Shaping a Minibinder Against a Ribosomal-Protein-Alanine N-Acetyltransferase

Let me begin with an isoleucine. It sat on a helix of our target, the ribosomal-protein-alanine N-acetyltransferase from Thermoplasmata, just where the first and fourth helices of a 93-residue minibinder came down on the surface. Every structure and binding outcome here was predicted by computer, and none was measured.

The target, possibly one domain of the enzyme, had this sequence: MVELRKLKRFEFVDFLKILHKIFPERANPSLFLNLYEIFPDGFVVAVDGEKIVGFAVGVISQEEKGRILLIGVDENYRNKGIGSKLLKMILLVLSLRGVREVELEVRASNVHAIRFYEKMGFRKKDRIRDYYEDGEDAYIMAKYL

The binder started as: EEAYFFDFSRKFLLDFIFNQAEQLFKRAAKKKDEKYEEIYKRFLEVKEAYENNPDFNEDLFEALFDVLKEFYRLDGSREVRALLSLLIELMRQ

The predicted pose of the binder on its target:
């Protein structure tokens, strides 16, 4: 049975392990530790028993404006609605803190992520050319709460 | 159904750091401390400079670091320390 909740501080190493498993190029431990110290409620996880199987990380970027930084689900747990539940939970956390608009950035080529966010009520807001280091464009997508 | 992510820019992280620092300064301002108010005025000057020229600027980074370091000396909080660490990490990129 998969449960969704806030990340516990003592689980941070386990969070880094699954972050690295899903996004090996992005697993910067010091960056995420500092983000956690600043806004720990923005780290939500899906757990199966004691195992973290998914996560979402969000921050409050400006007054009333939030940003989703990451959503990931372990490959063995995909297609079970866990990603949707994680997104809904982090949006609720941000909303309870007064956030009224949530943004995210996504590679223009990442059709699966774009479709997922569109189904969750996000809309393309802008396109930034040559945004990533490899020259790929980014979409800025937004949802108003 | 699969969930994907991603990514944040150097500009996003700088905007984030300035916003979080300002919220922490506003919280601390309620303590009516003259030294704090002096540092907060310097922070606002650095923030205005960033808003007028948001391009990469090592002088701006150093000015922000100096203000946050002085704020940490007065506040001592985990949050201010994390902001300093985040700024250092950003400068190393």
């Amino acid at each position: 049975m998969v449960e969704l909740r806030k990340l516990k501080r003592f689980e941070f190493v386990d969070f880094l392990k699954i972050l690295h498993k899903i996004f090996p190029e992005r697993a910067n431990p010091s960056l995420f530790l500092n983000l956690y110290e600043i806004f720990p409620d923005g780290f939500v996880v899906a757990v199966d028993g004691e195992k973290i199987v998914g996560f979402a990380v969000g921050v409050i970027s400006q007054e009333e404006k939030g940003r989703i930084l990451l959503i990931g689900v372990d490959e063995n747990y995909r297609n079970k609605g866990i990603g949707s539940k994680l997104l809904k939970m982090i949006l609720l956390v941000l909303s309870l803190r007064g956030v009224r608009e949530v943004e995210l950035e996504v590679r223009a080529s990442n059709v699966h992520a774009i479709r997922f966010y569109e189904k969750m009520g996000f809309r393309k807001k802008d396109r930034i050319r040559d945004y990533y280091e490899d020259g790929e464009d980014a979409y800025i997508m937004a949802k108003y709460l | 159904e699969e969930a994907y992510f991603f990514d944040f820019s150097r500009k996003f992280l700088l905007d984030f750091i300035f916003n979080q620092a300002e919220q922490l300064f506003k919280r601390a301002a309620k303590k009516k401390d003259e030294k704090y108010e002096e540092i907060y005025k310097r922070f606002l000057e650095v923030k205005e400079a960033y808003e007028n020229n948001p391009d990469f600027n090592e002088d701006l980074f150093e000015a922000l670091f100096d203000v946050l370091k002085e704020f940490y000396r007065l506040d001592g909080s985990r949050e201010v320390r994390a902001l300093l660490s985040l700024l250092i990490e950003l400068m190393r990129q």

That isoleucine was target I38. Beyond it, the binder's opening loop ran across target F23, L69 and L70. Each step made one swap in the best design so far, which I'll call the parent.

We began with F to D at position 16, in the binder's first helix, where the ring had rested against target L35, I38, V59 and I60. Status of the swap: predicted affinity fell far below the parent's. No reliable bound structure emerged. Most likely, a charged group that prefers water was a poor replacement for a ring in so greasy a patch.

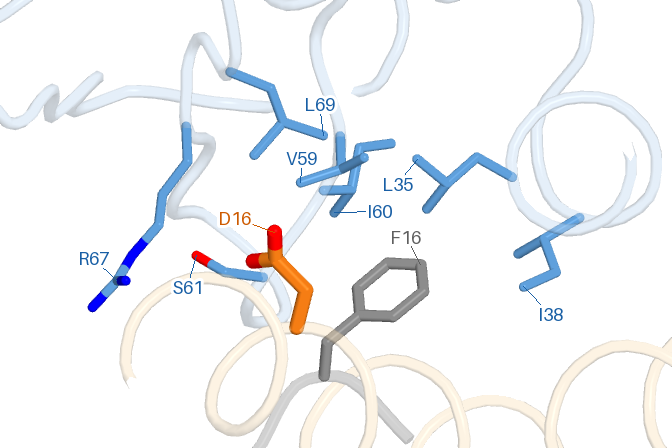
F to D at position 16, with the old side chain gray, the new one orange, and target residues including L35, I38, V59 and I60 blue. Here and below, any dashes link polar atoms that lie close in one sampled model; only those that persist from model to model count as bonds in the text.

Next came E to M at position 79, in the fourth helix, where the glutamate had only grazed target E37 and I38. Once it was introduced, modelled binding was neither tighter nor weaker, and the parent stayed. Methionine settled against target I38, but binder Q20 and L83 lost their packing there, so the changes may have cancelled.

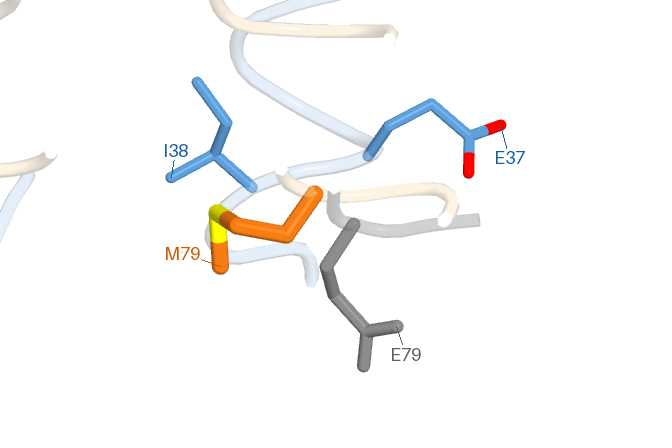
E to M at position 79, beside target E37 and I38.

Let's talk about E to D at position 89, further along that helix, where the glutamate had hydrogen-bonded to target N28 and S30. It didn't appreciably change predicted binding and wasn't kept. The shorter acid still reached S30, suggesting that the bond to N28 was dispensable.

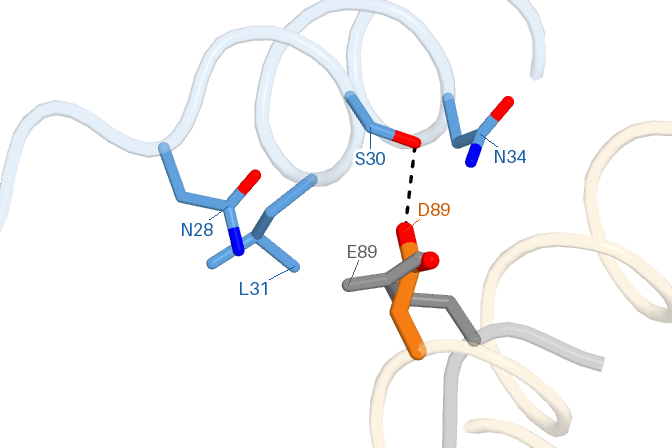
E to D at position 89, near target N28 and S30.

Then we had R to W at position 78. This fourth-helix arginine had formed a salt bridge with target E37, close to the like charge of target R9. Introduced into this binder, tryptophan was a predicted setback. Its placement was uncertain, but the bulky ring may have been hard to fit between charged neighbours.

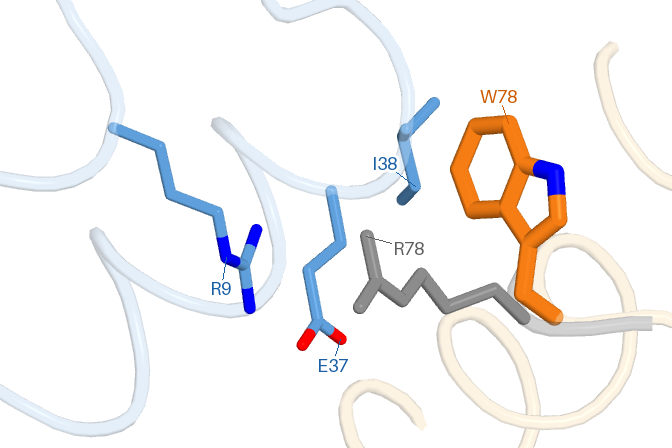
R to W at position 78, with target R9, E37 and I38.

In the opening loop, F to K at position 8 replaced a ring that had lain against target L31 and L69. The computed guess was that it weakened binding. The complex could not be modelled with confidence, though I suspect those leucines offered nothing to compensate for burying a charge.

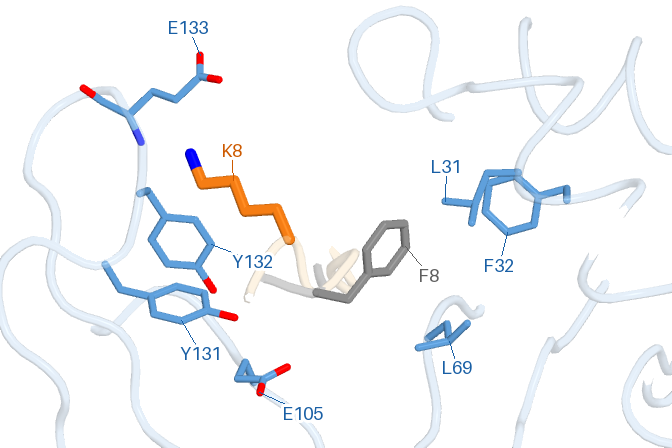
F to K at position 8, near target L31, F32 and L69.

At the loop's tip came E to Y at position 1, where the glutamate had touched target G81. Status of this swap: predicted affinity was retained, and so was the parent. Tyrosine made a backbone hydrogen bond to target N79 and leaned on N79 and H112. Some first-helix packing disappeared, perhaps offsetting the gain.

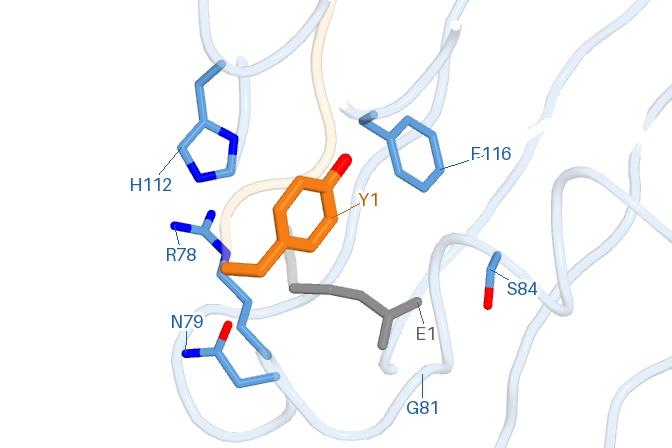
E to Y at position 1, near target N79, G81 and H112.

The next step was A to F at position 82, where the fourth helix had tucked a methyl group against target N34 and I38. Once phenylalanine went in, the design became a weaker binder in the prediction. There was no trustworthy structure to inspect, but the helices probably sat too close to admit a ring.

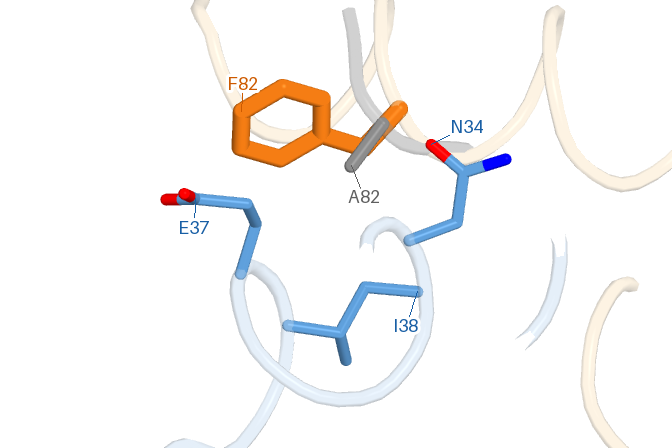
A to F at position 82, with target N34, E37 and I38.

Let's turn to Q to I at position 20. This first-helix glutamine had touched target I38 and hydrogen-bonded to the backbone of target I60. The swap made little difference to computed binding and was set aside. Isoleucine only brushed those residues and could not make the bond, which was apparently not essential.

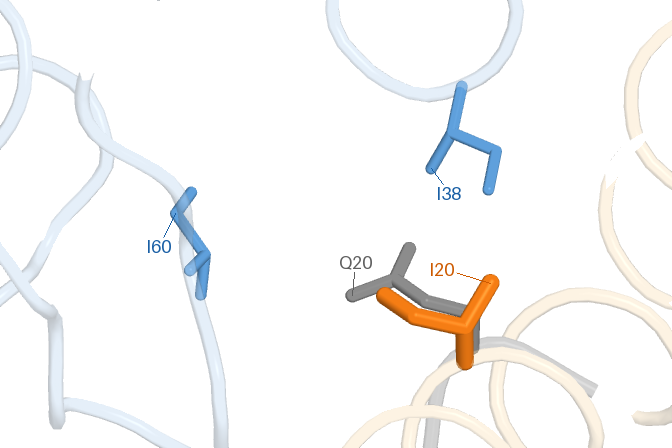
Q to I at position 20, beside target I38 and I60.

Earlier in that helix, F to K at position 12 replaced a ring that had contacted target V59, S61, R67 and L69. Introduced here, lysine was a setback for predicted binding. The bound arrangement remained uncertain. Plausibly, the swap both gave up flat packing surface and put a positive charge beside target R67.

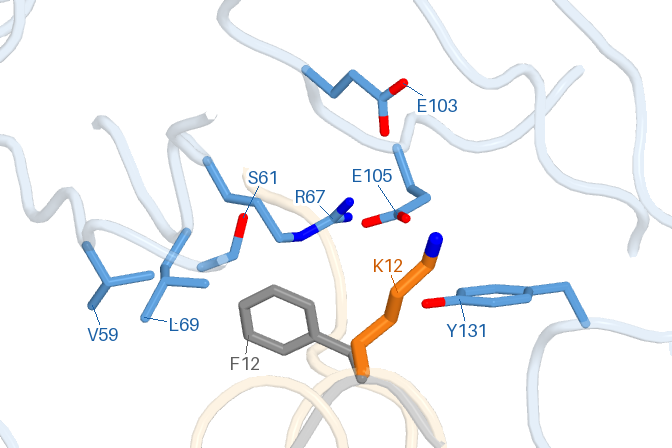
F to K at position 12, near target V59, S61, R67 and L69.

Back in the fourth helix came L to K at position 86, where leucine had leaned on target N34. The calculation's guess was that this weakened binding severely, and it yielded no dependable structure. That modest contact hardly explained so large a loss, although nearby target L31 and L35 may have made the spot too oily for a charge.

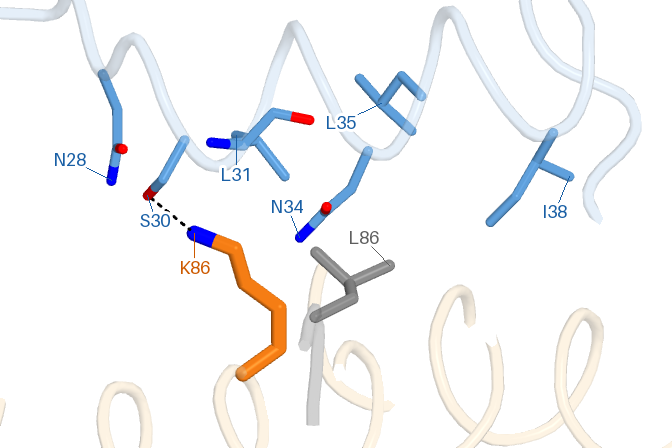
L to K at position 86, near target L31, N34 and L35.

We returned to the loop with E to Q at position 2. The glutamate had packed against the target's own R78 and formed a salt bridge with it. As for its status, computed affinity held level, and the parent stayed. Glutamine merely skimmed target I71 and R78, so the salt bridge seemed to be worth little, as is common for charges exposed to water.

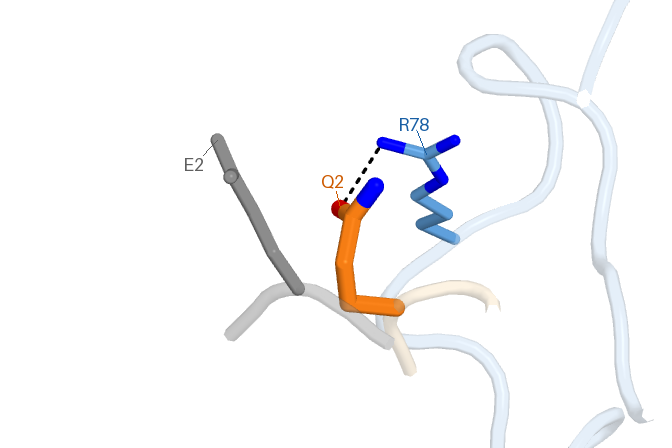
E to Q at position 2, by target R78, with the old binder laid onto the new pose.

E to N at position 2 replaced that same salt-bridging glutamate with a shorter amide. Once it was in, the design was expected to bind neither more tightly nor more weakly, and it wasn't kept. Asparagine hydrogen-bonded to target R78, while binder Y4 and F5 lost or exchanged some packing. Again, the charge appeared optional.

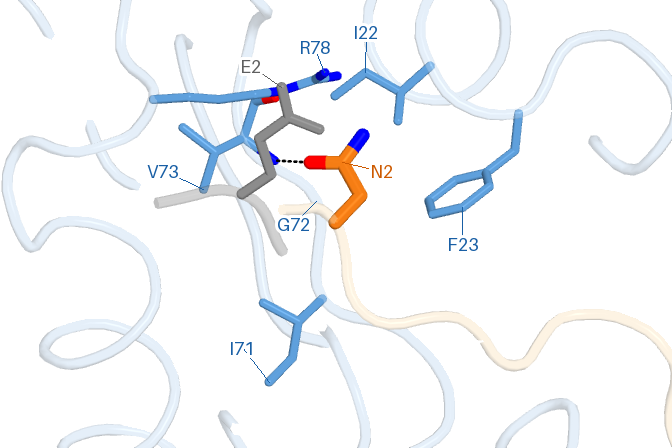
E to N at position 2, near target F23, V73 and R78, with the old binder laid onto the new pose.

Now let's consider R to N at position 78 of the binder, the arginine that had paired with target E37 near target R9. It left predicted binding about where it was, and the parent stood. Asparagine scarcely reached E37. Losing an attraction and a repulsion together may have evened out, which pointed to bulk as tryptophan's trouble.

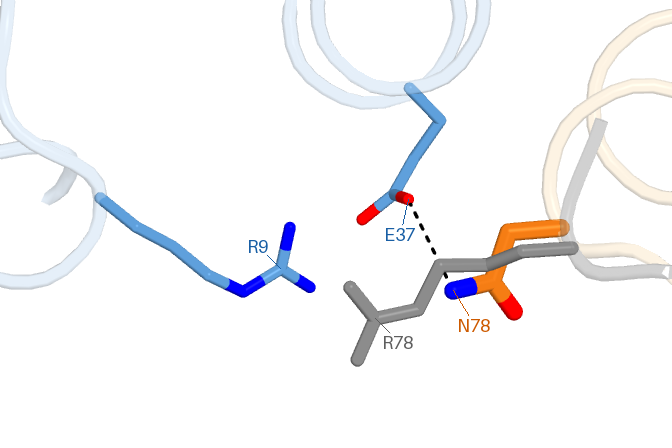
R to N at position 78, with target R9 and E37.

F to H at position 12 revisited the ring that had met target V59, S61, R67 and L69. Introduced into the parent, it was a neutral change for modelled binding and wasn't adopted. Histidine packed against target R67 and E105 and hydrogen-bonded to both. Unlike lysine, it offered a flat, mostly uncharged ring, whose polar bonds perhaps repaid the lost greasy contacts.

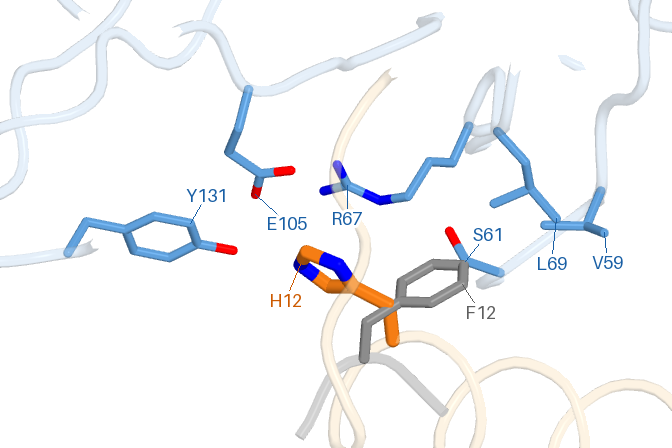
F to H at position 12, near target R67, L69 and E105.

Then came Q to M at position 23, in the first helix, where glutamine had made no lasting contact with the target. The computed guess was that it strengthened binding, and this design became the parent. Methionine only grazed target I60 and E63, too little to explain the gain. Elsewhere, binder F6 met target E105, binder F16 met target S61 and binder L86 met target L31, while other contacts lapsed. A nonpolar side chain near I60 may have helped the interface settle differently.

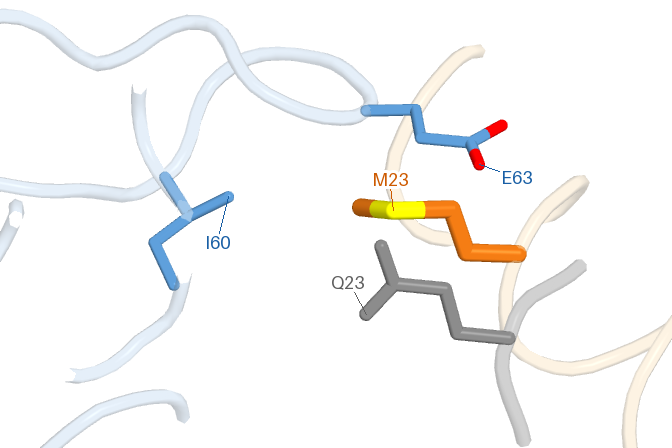
Q to M at position 23, beside target I60 and E63.

With M23 carried forward, the next swap was E to T at position 2. In this parent, the glutamate had only brushed target I71, R78, N79 and H112. Status of the swap: predicted affinity was about unchanged, so the glutamate stayed. Threonine lightly touched target I71, G72, V73 and F116, and binder E1 gained a backbone hydrogen bond to target N79. Position 2 still seemed undemanding.

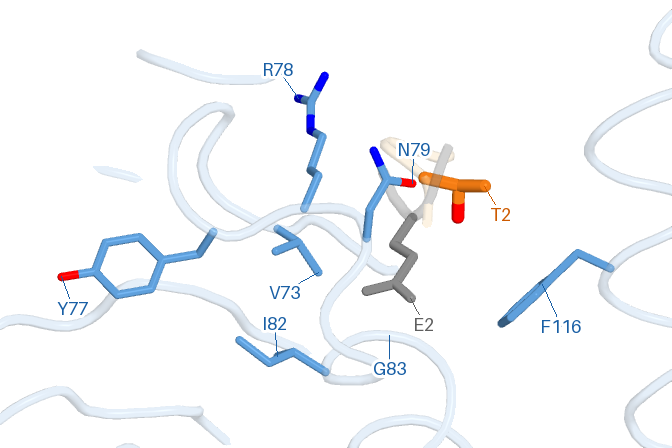
E to T at position 2, near target V73, R78, N79 and F116.

Next door came A to N at position 3, where alanine had made glancing contact with target I22, F23, I71, G72, V73 and R78. Once asparagine was introduced, the design became a far tighter binder in the prediction, and the swap was kept. N3 nestled against target I22 and F23 and hydrogen-bonded to the backbone of target V73. Binder Y4 left target A113 for I68 and L69, and binder E2 came to rest on target H112. My reading is that the amide reached a partner alanine could not, anchoring the loop and reseating its neighbours.

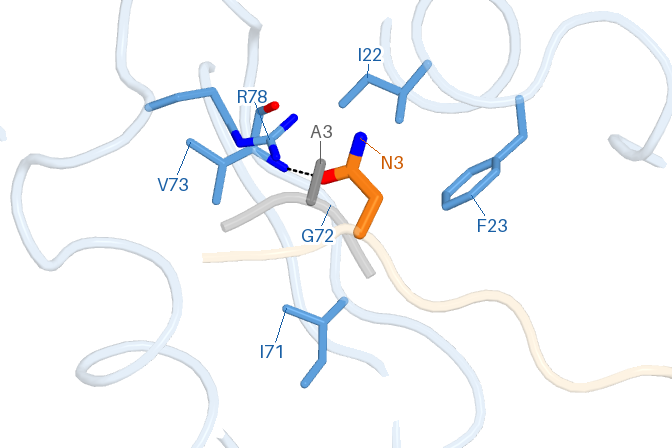
A to N at position 3, near target I22, F23 and V73.

That was the best design overall, predicted to bind far better than the start. It carried Q to M at position 23 and A to N at position 3, and its confidently modelled interface now had binder M23 resting on target I60.

Its sequence was: EENYFFDFSRKFLLDFIFNQAEMLFKRAAKKKDEKYEEIYKRFLEVKEAYENNPDFNEDLFEALFDVLKEFYRLDGSREVRALLSLLIELMRQ

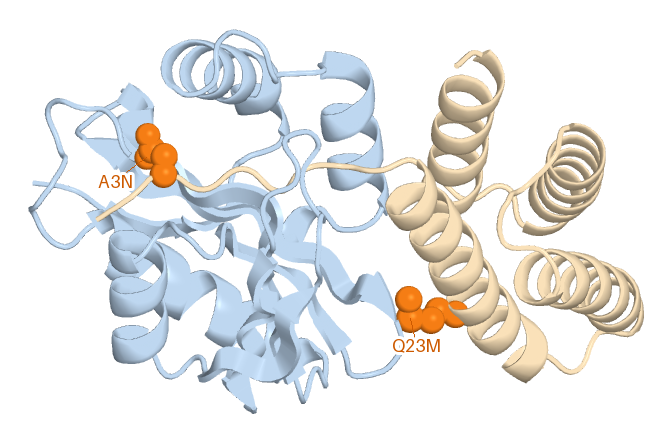
The whole final complex, with the target pale blue, the binder pale orange and the side chains that differ from the start as orange spheres.

So what did this target want from a binder? The predictions favored a nonpolar core, with phenylalanines at binder positions 8 and 16 against the target's leucine-rich surface, and leucine at 86. They favored a ring at position 12, either phenylalanine or histidine, beside target R67, and a small residue at 82 against target N34 and I38. The gains came where the binder had made little contact: methionine at 23 near target I60 and, above all, asparagine at 3, bonding to the backbone of target V73.

Binder positions 1, 2, 20, 79 and 89 tolerated the swaps tried without a predicted gain, as did 78 with asparagine. What the predictions warned against was aspartate at 16, lysine at 8, 12 or 86, and a bulky ring at 78 or 82.